# Mutating a nanobody against ribonuclease P protein component 1

The target is ribonuclease P protein component 1 from the TACK group.

Target sequence: MITQNNIFYHELICLQTKVVDSRIKNLVGLSGKVVMETKNMLYIDDGTKVRAVPKKVSVFEFILPSGSSIKLSGVSIVGRPESRLSKMR

Starting nanobody, numbered sequentially rather than by an antibody scheme: DVQLVESGGGVVQPGGSLRLSCVASGYTVSGAYTGWYRQAPGKEREKVAHITIGGNTDYADSAKGRFTISRDESKNTVYLQMNSLRPEDTAAYYCRAAVIALLRAYWGQGTLVTVSS

Here is the predicted structure of the unmutated complex.
Amino acid sequence: MITQNNIFYHELICLQTKVVDSRIKNLVGLSGKVVMETKNMLYIDDGTKVRAVPKKVSVFEFILPSGSSIKLSGVSIVGRPESRLSKMR
Amino acid sequence: DVQLVESGGGVVQPGGSLRLSCVASGYTVSGAYTGWYRQAPGKEREKVAHITIGGNTDYADSAKGRFTISRDESKNTVYLQMNSLRPEDTAAYYCRAAVIALLRAYWGQGTLVTVSS
């Protein structure tokens, strides 16, 4: 049930994502499924490896269950979902 | 080293049940994102179910209501309970684990499920 309206405070695990920009240049273009999330990191499973991607320095594109996508600055999703909810007051 | 061993496959009649087991070594199942996948002859491998590190589950449409993924941390095992089996469920079934602490994903070697009269 993740949508454009709740993505900021929804858990991101299971979403397809792509790193569309990052200060860590070898992460740009990394595509896969989010398999774990911490305050500062997304763990992306690309089919063979799991990469820990820092949120603060990266920009992500997420594919929603509807089939549409949303591009988010990783800064906007720092924190766990419950922390992001409180910031959305 | 990491090893995933599937078992529990076999031949069953339509409407029957099987429980598949994926016994893990080299990591703890609660630290991994684990899924069951299947591949029928001539078809692409497809996800059937997954269980997240936090214990949340999800299922492919073809499996909803009939299959249940679960884990038993004391046996370091992930299960797929398959009920109301159909001939279309005939496939090789594989478990796959994305192990966070090791930053790698691992596959088992598979177990064959045949649903036929």
């Amino acid at each position: 049930m993740i949508t454009q309206n709740n993505i900021f405070y929804h858990e991101l695990i299971c979403l397809q994502t792509k790193v569309v920009d990052s200060r860590i240049k070898n992460l740009v273009g990394l595509s896969g499924k989010v398999v774990m999330e911490t305050k500062n990191m997304l763990y992306i499973d690309d089919g063979t490896k799991v990469r820990a991607v820092p949120k603060k320095v990266s920009v992500f594109e997420f594919i929603l269950p509807s089939g549409s996508s949303i591009k988010l600055s990783g800064v906007s999703i720092v924190g766990r979902p419950e922390s992001r909810l409180s910031k959305m007051r | 080293d990491v090893q995933l061993v599937e078992s529990g496959g076999g031949v069953v009649q339509p409407g029957g049940s099987l429980r598949l087991s994926c016994v893990a070594s080299g990591y703890t199942v609660s630290g991994a994102y684990t899924g069951w996948y299947r591949q029928a002859p001539g078809k692409e491998r497809e996800k059937v179910a997954h269980i997240t590190i936090g214990g949340n589950t999800d299922y492919a449409d073809s499996a909803k209501g009939r299959f249940t993924i679960s884990r038993d941390e004391s046996k370091n095992t992930v299960y797929l309970q398959m009920n109301s089996l159909r001939p279309e469920d005939t496939a090789a079934y594989y478990c796959r684990a994305a192990v966070i602490a090791l930053l790698r994903a691992y596959w088992g070697q598979g177990t064959l499920v045949t649903v036929s009269s």

All structures and binding outcomes here are predictions, with no experimental measurements behind them.

## 1. Tyrosine 33 to valine

How is predicted binding affected by changing the binder's tyrosine 33 to valine?

Result: Negatively. In the parent, meaning the best design so far, Tyr33 of the CDR1 loop rests against the target's Ile13, Cys14 and Val35. The mutant cannot be placed confidently on the target, perhaps because valine is too short to cover this nonpolar patch.

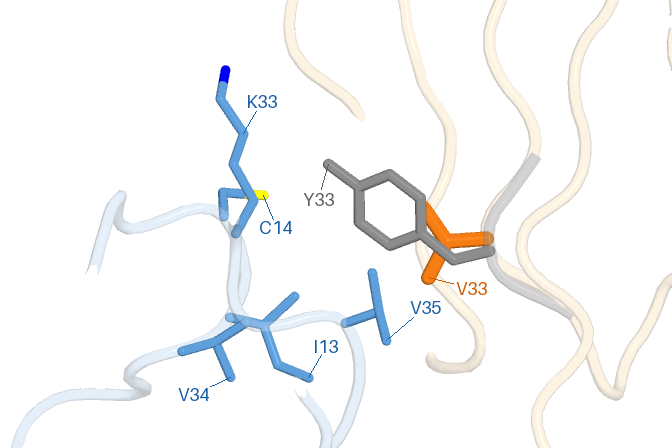
Tyrosine 33 (gray) to valine (orange), with target residues including Ile13, Cys14 and Val35 in blue. Throughout, dashed lines are the polar contacts of just the one model drawn; the text follows the consensus of the predictions, so the two can differ.

## 2. Alanine 105 to glycine

Is alanine 105 to glycine a help, a hindrance or neither for predicted binding?

Result: A hindrance. The binder's Ala105, in CDR3, shares a backbone-to-backbone hydrogen bond with target Thr48. Glycine could make that bond too, yet the mutant's position is uncertain. The missing methyl group or extra flexibility may be responsible.

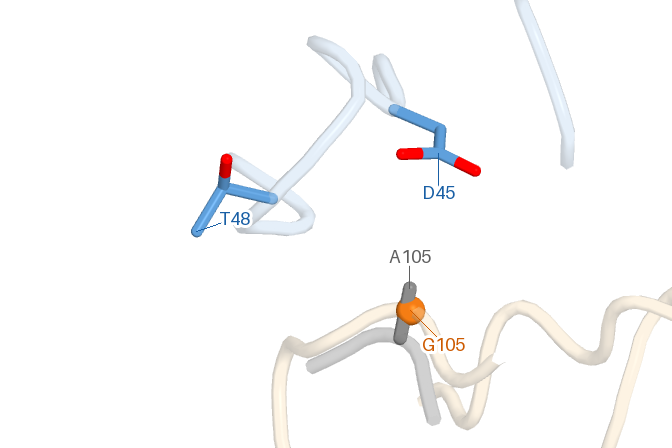
Alanine 105 to glycine, with target Asp45 and Thr48.

## 3. Tyrosine 33 to asparagine

Does tyrosine 33 to asparagine weaken or strengthen the binder's modelled grip?

Result: It weakens it greatly. No reliable arrangement of the complex emerges. A small polar amide is probably a poor substitute for the ring lying on target Ile13, Cys14 and Val35.

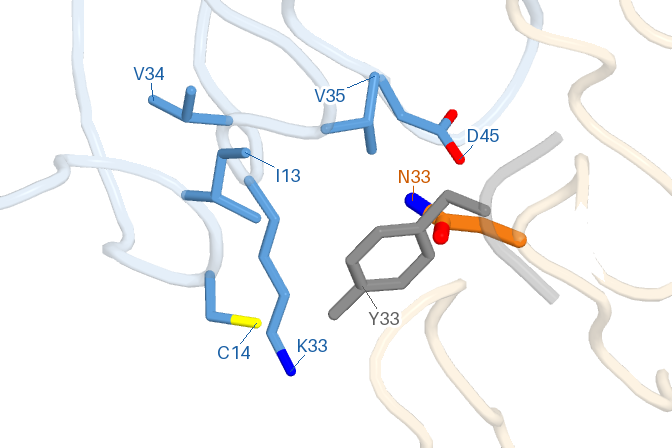
Tyrosine 33 to asparagine, with target Ile13, Cys14 and Val35.

## 4. Tyrosine 33 to methionine

Is the tyrosine 33 to methionine mutant a weaker or stronger predicted partner?

Result: Apparently neither, so the parent stays. Methionine keeps only target Val35 among tyrosine's contacts, and the binder's Ala98 loses its own contact with that residue. A long nonpolar chain seems able to stand in for the ring.

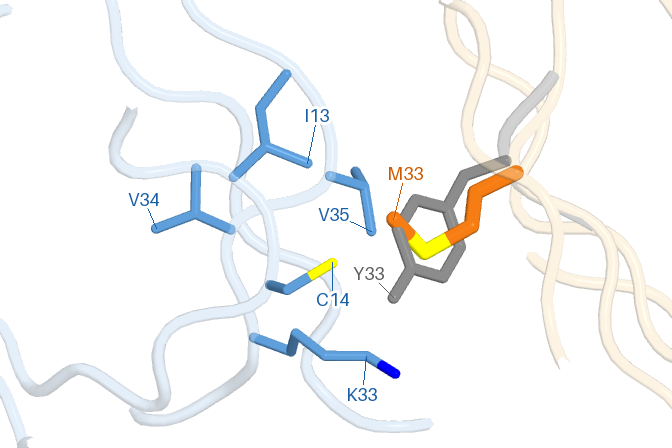
Tyrosine 33 to methionine, with target Ile13, Cys14 and Val35.

## 5. Leucine 103 to isoleucine

What does leucine 103 to isoleucine do to the computed strength of the complex?

Result: It weakens it sharply. The binder's Leu103, in CDR3, nestles against target Tyr43 and Val50, and its backbone hydrogen-bonds to that of Val50. The mutant has no dependable placement. Isoleucine branches closer to the backbone, which may disturb both packing and pairing.

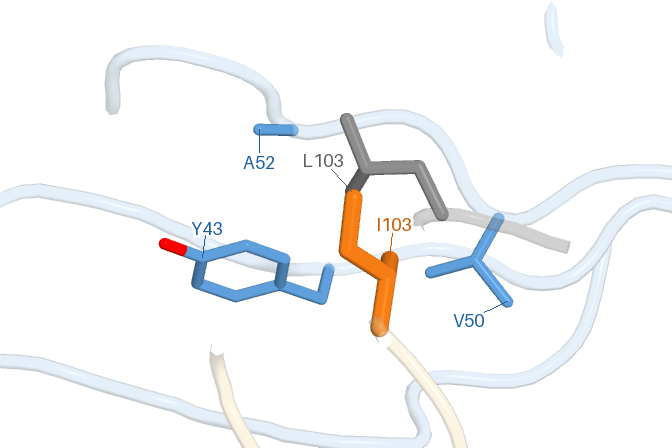
Leucine 103 to isoleucine, with target Tyr43, Val50 and Ala52.

## 6. Tyrosine 33 to histidine

Does the tyrosine 33 to histidine mutant show enhanced predicted affinity over the parent?

Result: No, diminished. How it would sit on the target is unclear. Histidine keeps a ring, but a smaller, more polar one that presumably suits target Ile13, Cys14 and Val35 less well.

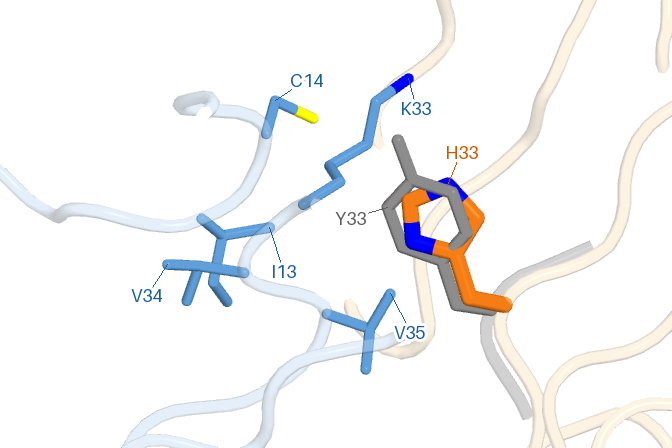
Tyrosine 33 to histidine, with target Ile13, Cys14 and Val35.

## 7. Alanine 105 to valine

How is predicted binding affected by alanine 105 to valine?

Result: Positively, and this mutant becomes the parent. Alanine's backbone hydrogen bond with target Thr48 gives way to packing against Thr48 and Lys49 in that target loop. Valine's extra nonpolar surface apparently outweighs losing both the bond and the contact between binder Ala98 and target Val35.

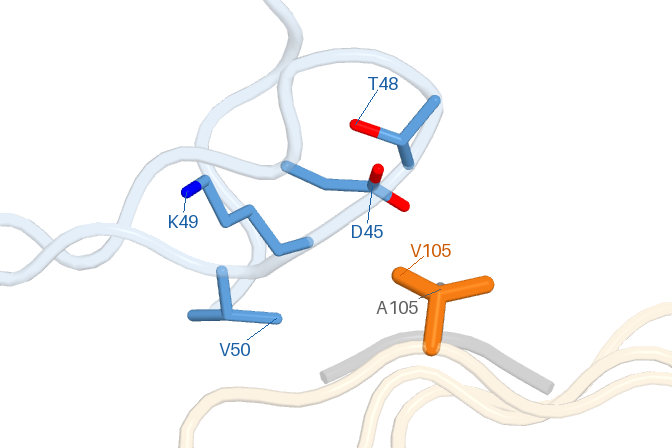
Alanine 105 to valine, with target Thr48 and Lys49.

## 8. Isoleucine 53 to valine

What is the predicted verdict on isoleucine 53 to valine: a help to binding, a hindrance or neither?

Result: A help, so it joins Val105 in the parent. This CDR2 position touches target Met36 before and after. The shorter side chain may fit more comfortably, but the contacts do not explain the gain.

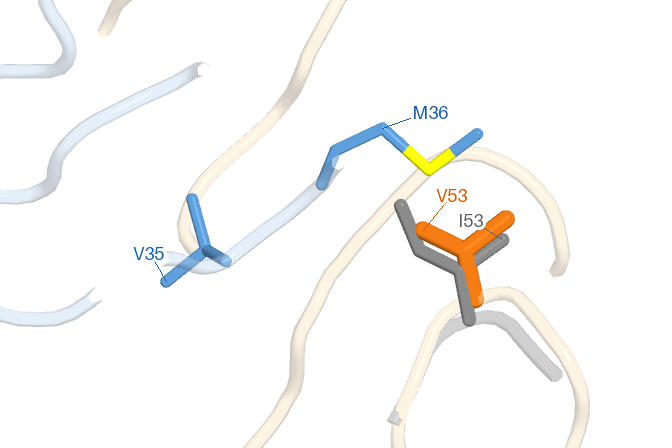
Isoleucine 53 to valine, with target Val35 and Met36.

## 9. Tyrosine 33 to asparagine in the current parent

With Val53 and Val105 in the binder, does tyrosine 33 to asparagine weaken or strengthen the expected grip?

Result: It weakens it greatly again. The parent's tyrosine now lies on target Cys14 and Val35, whereas the mutant finds no convincing position. The two valines evidently cannot compensate for losing the ring.

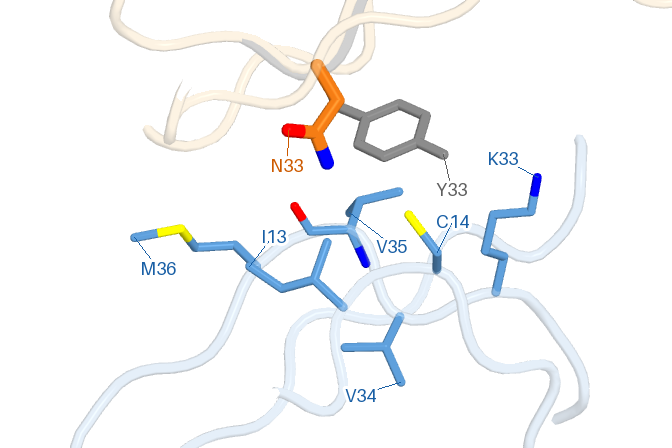
Tyrosine 33 to asparagine, overlaid on the earlier design's pose, with target Cys14 and Val35.

## 10. Leucine 103 to isoleucine in the current parent

Does leucine 103 to isoleucine make this parent a weaker or stronger predicted partner?

Result: Much weaker, it appears. Leucine still meets target Tyr43 and Val50 and keeps its backbone bond, while the mutant's placement is again unreliable. Since the two side chains are isomers, shape is the likely issue.

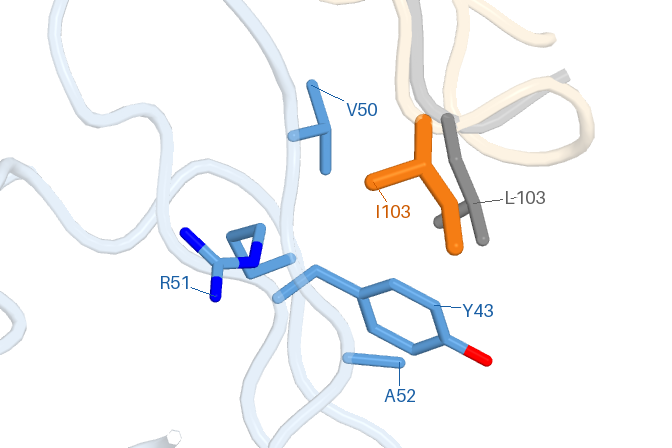
Leucine 103 to isoleucine, overlaid on the earlier design's pose, with target Tyr43 and Val50.

## 11. Tyrosine 33 to phenylalanine

What does tyrosine 33 to phenylalanine do to the modelled strength of the complex?

Result: It strengthens it, and Phe33 is carried forward with both valines. Either ring contacts target Cys14 and Val35, so the contacts alone give no reason. Dropping the hydroxyl may spare the cost of partly burying a polar group.

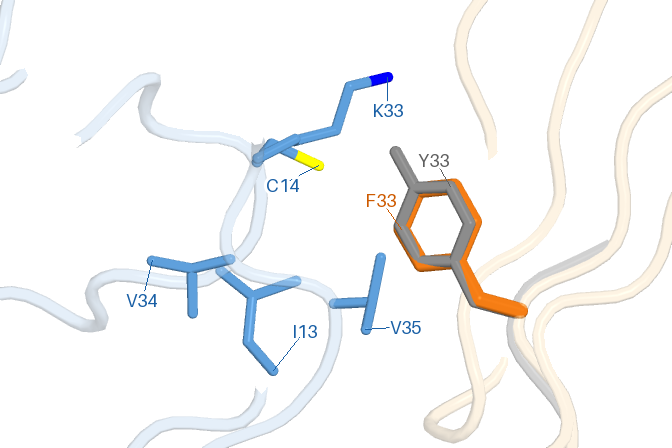
Tyrosine 33 to phenylalanine, with target Cys14 and Val35.

## 12. Valine 105 to arginine

Does the valine 105 to arginine mutant show enhanced computed affinity over the parent?

Result: No, greatly diminished. Valine fits against target Thr48 and Lys49, but with arginine the complex cannot be modelled with confidence. Its length may crowd the loop, and its positive charge may repel that lysine.

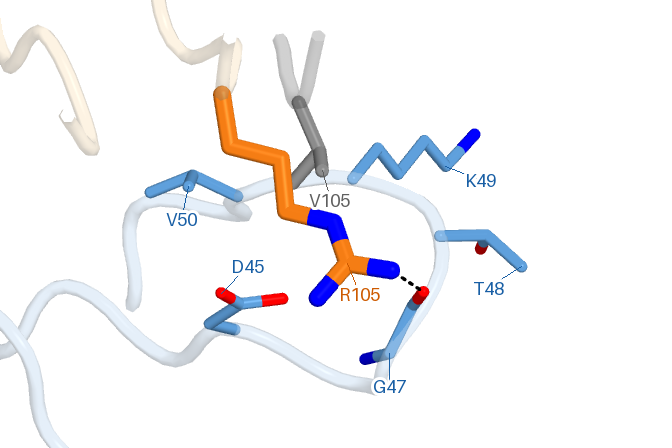
Valine 105 to arginine, with target Asp45, Thr48 and Lys49.

## 13. Phenylalanine 33 to glutamate

How is predicted binding affected by phenylalanine 33 to glutamate?

Result: Very negatively. Glutamate forms a salt bridge with the target's Lys33 and still touches target Val35, but it loses target Cys14 and sits near the target's negatively charged Asp45. The new ion pair probably cannot repay the repulsion and the lost nonpolar cover.

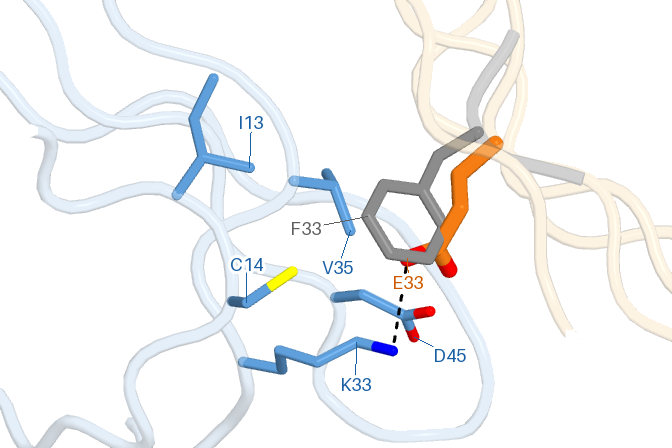
Phenylalanine 33 to glutamate, with target Cys14, Lys33, Val35 and Asp45.

## 14. Isoleucine 100 to threonine

Is isoleucine 100 to threonine expected to help binding, hinder it or do neither?

Result: It is a major hindrance. Both residues at this CDR3 position lean on target Met36 and Tyr43, so no lost partner accounts for the drop. Plausibly, threonine offers too little nonpolar surface and brings a hydroxyl into a greasy site.

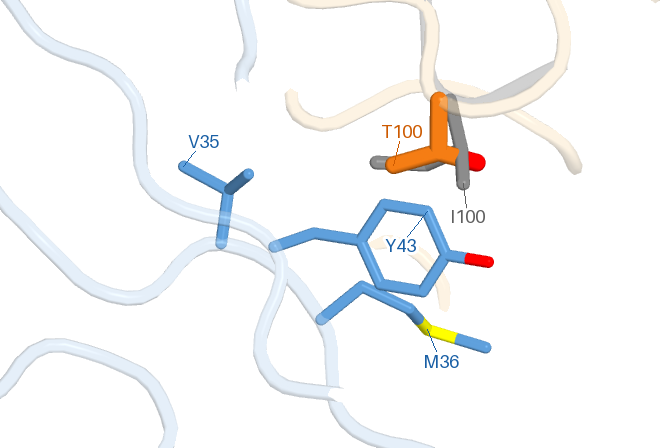
Isoleucine 100 to threonine, with target Val35, Met36 and Tyr43.

## 15. Phenylalanine 33 to tryptophan

Does phenylalanine 33 to tryptophan weaken or strengthen the predicted grip?

Result: It weakens it. Tryptophan keeps target Val35 but gives up target Cys14. The binder's His50 now meets that cysteine, and its Thr52 reaches target Ile13. The bulkier ring may shift the interface in a way these new contacts do not offset.

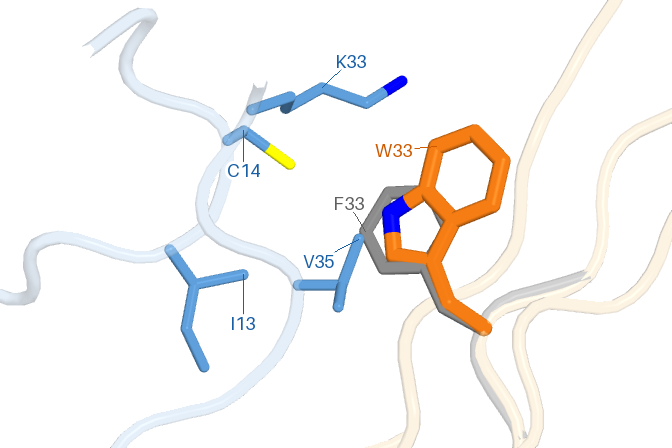
Phenylalanine 33 to tryptophan, with target Ile13, Cys14 and Val35.

## 16. Arginine 96 to lysine

Is the arginine 96 to lysine mutant a weaker or stronger modelled partner?

Result: Weaker, it appears. The binder's Arg96, in CDR3, makes a salt bridge with target Asp45 and a hydrogen bond to the backbone of target Gly47. Lysine retains only the bridge, although binder His50 gains contact with target Cys14. This suggests that arginine's forked tip contributes more than charge.

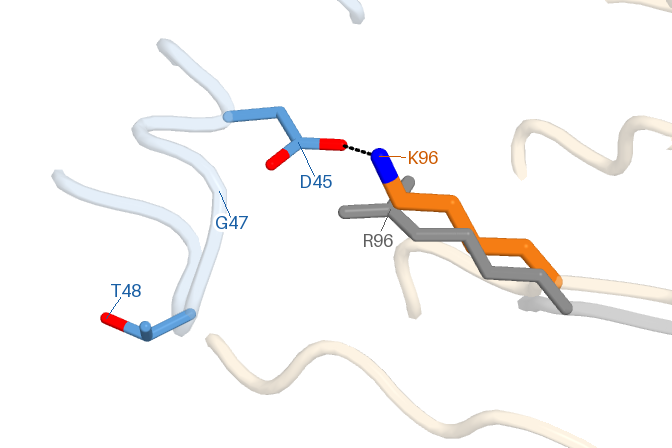
Arginine 96 to lysine, with target Asp45 and Gly47.

## 17. Arginine 104 to tyrosine

What does arginine 104 to tyrosine do to the predicted strength of the complex?

Result: Nothing notable, so the parent stays. The binder's Arg104, in CDR3, only grazes target Val50. Tyrosine instead lies against target Lys49, and binder Val105 gains a backbone hydrogen bond with target Thr48. Why these contacts bring no clear benefit is not evident.

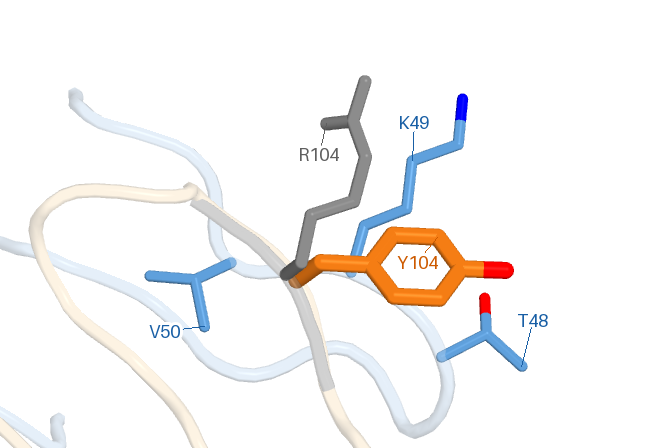
Arginine 104 to tyrosine, with target Thr48, Lys49 and Val50.

## The final design

The best design is mutant 11, which combines alanine 105 to valine, isoleucine 53 to valine and tyrosine 33 to phenylalanine. Its predicted binding is far better than the starting nanobody's, and its interface is modelled with confidence.

Final sequence: DVQLVESGGGVVQPGGSLRLSCVASGYTVSGAFTGWYRQAPGKEREKVAHITVGGNTDYADSAKGRFTISRDESKNTVYLQMNSLRPEDTAAYYCRAAVIALLRVYWGQGTLVTVSS

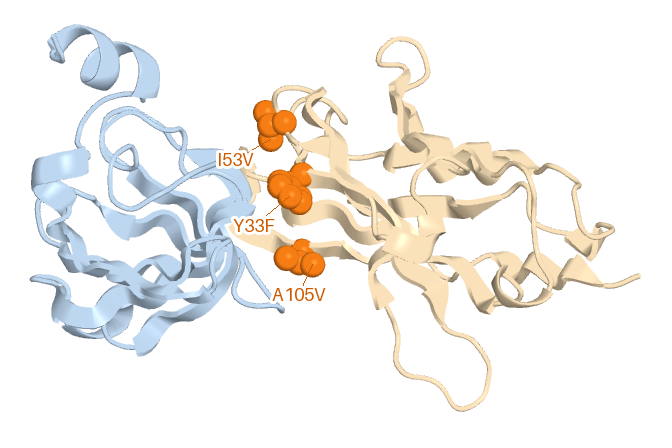
The whole final complex, with the target pale blue, the binder pale orange and the side chains that differ from the start as orange spheres.

## What this target wants from a binder

The predictions favor closely fitted nonpolar side chains over the target's strands. At binder position 33, facing target Cys14 and Val35, phenylalanine does best, while tyrosine and methionine are workable. Valine is preferred to isoleucine at position 53, against target Met36.

In CDR3, they favor Ile100 against target Met36 and Tyr43, Leu103 against target Tyr43 and Val50 with its backbone hydrogen bond, and a compact Val105 against target Thr48 and Lys49. The binder's Arg96 supplies the polar anchor, engaging both Asp45 and the Gly47 backbone of the target.

The predictions disfavor small, strongly polar or oversized residues at binder position 33, threonine at 100, and glycine or arginine at 105. They also warn against two seemingly conservative choices, isoleucine at 103 and lysine at 96, where matching hydrophobicity or charge appears insufficient without matching shape.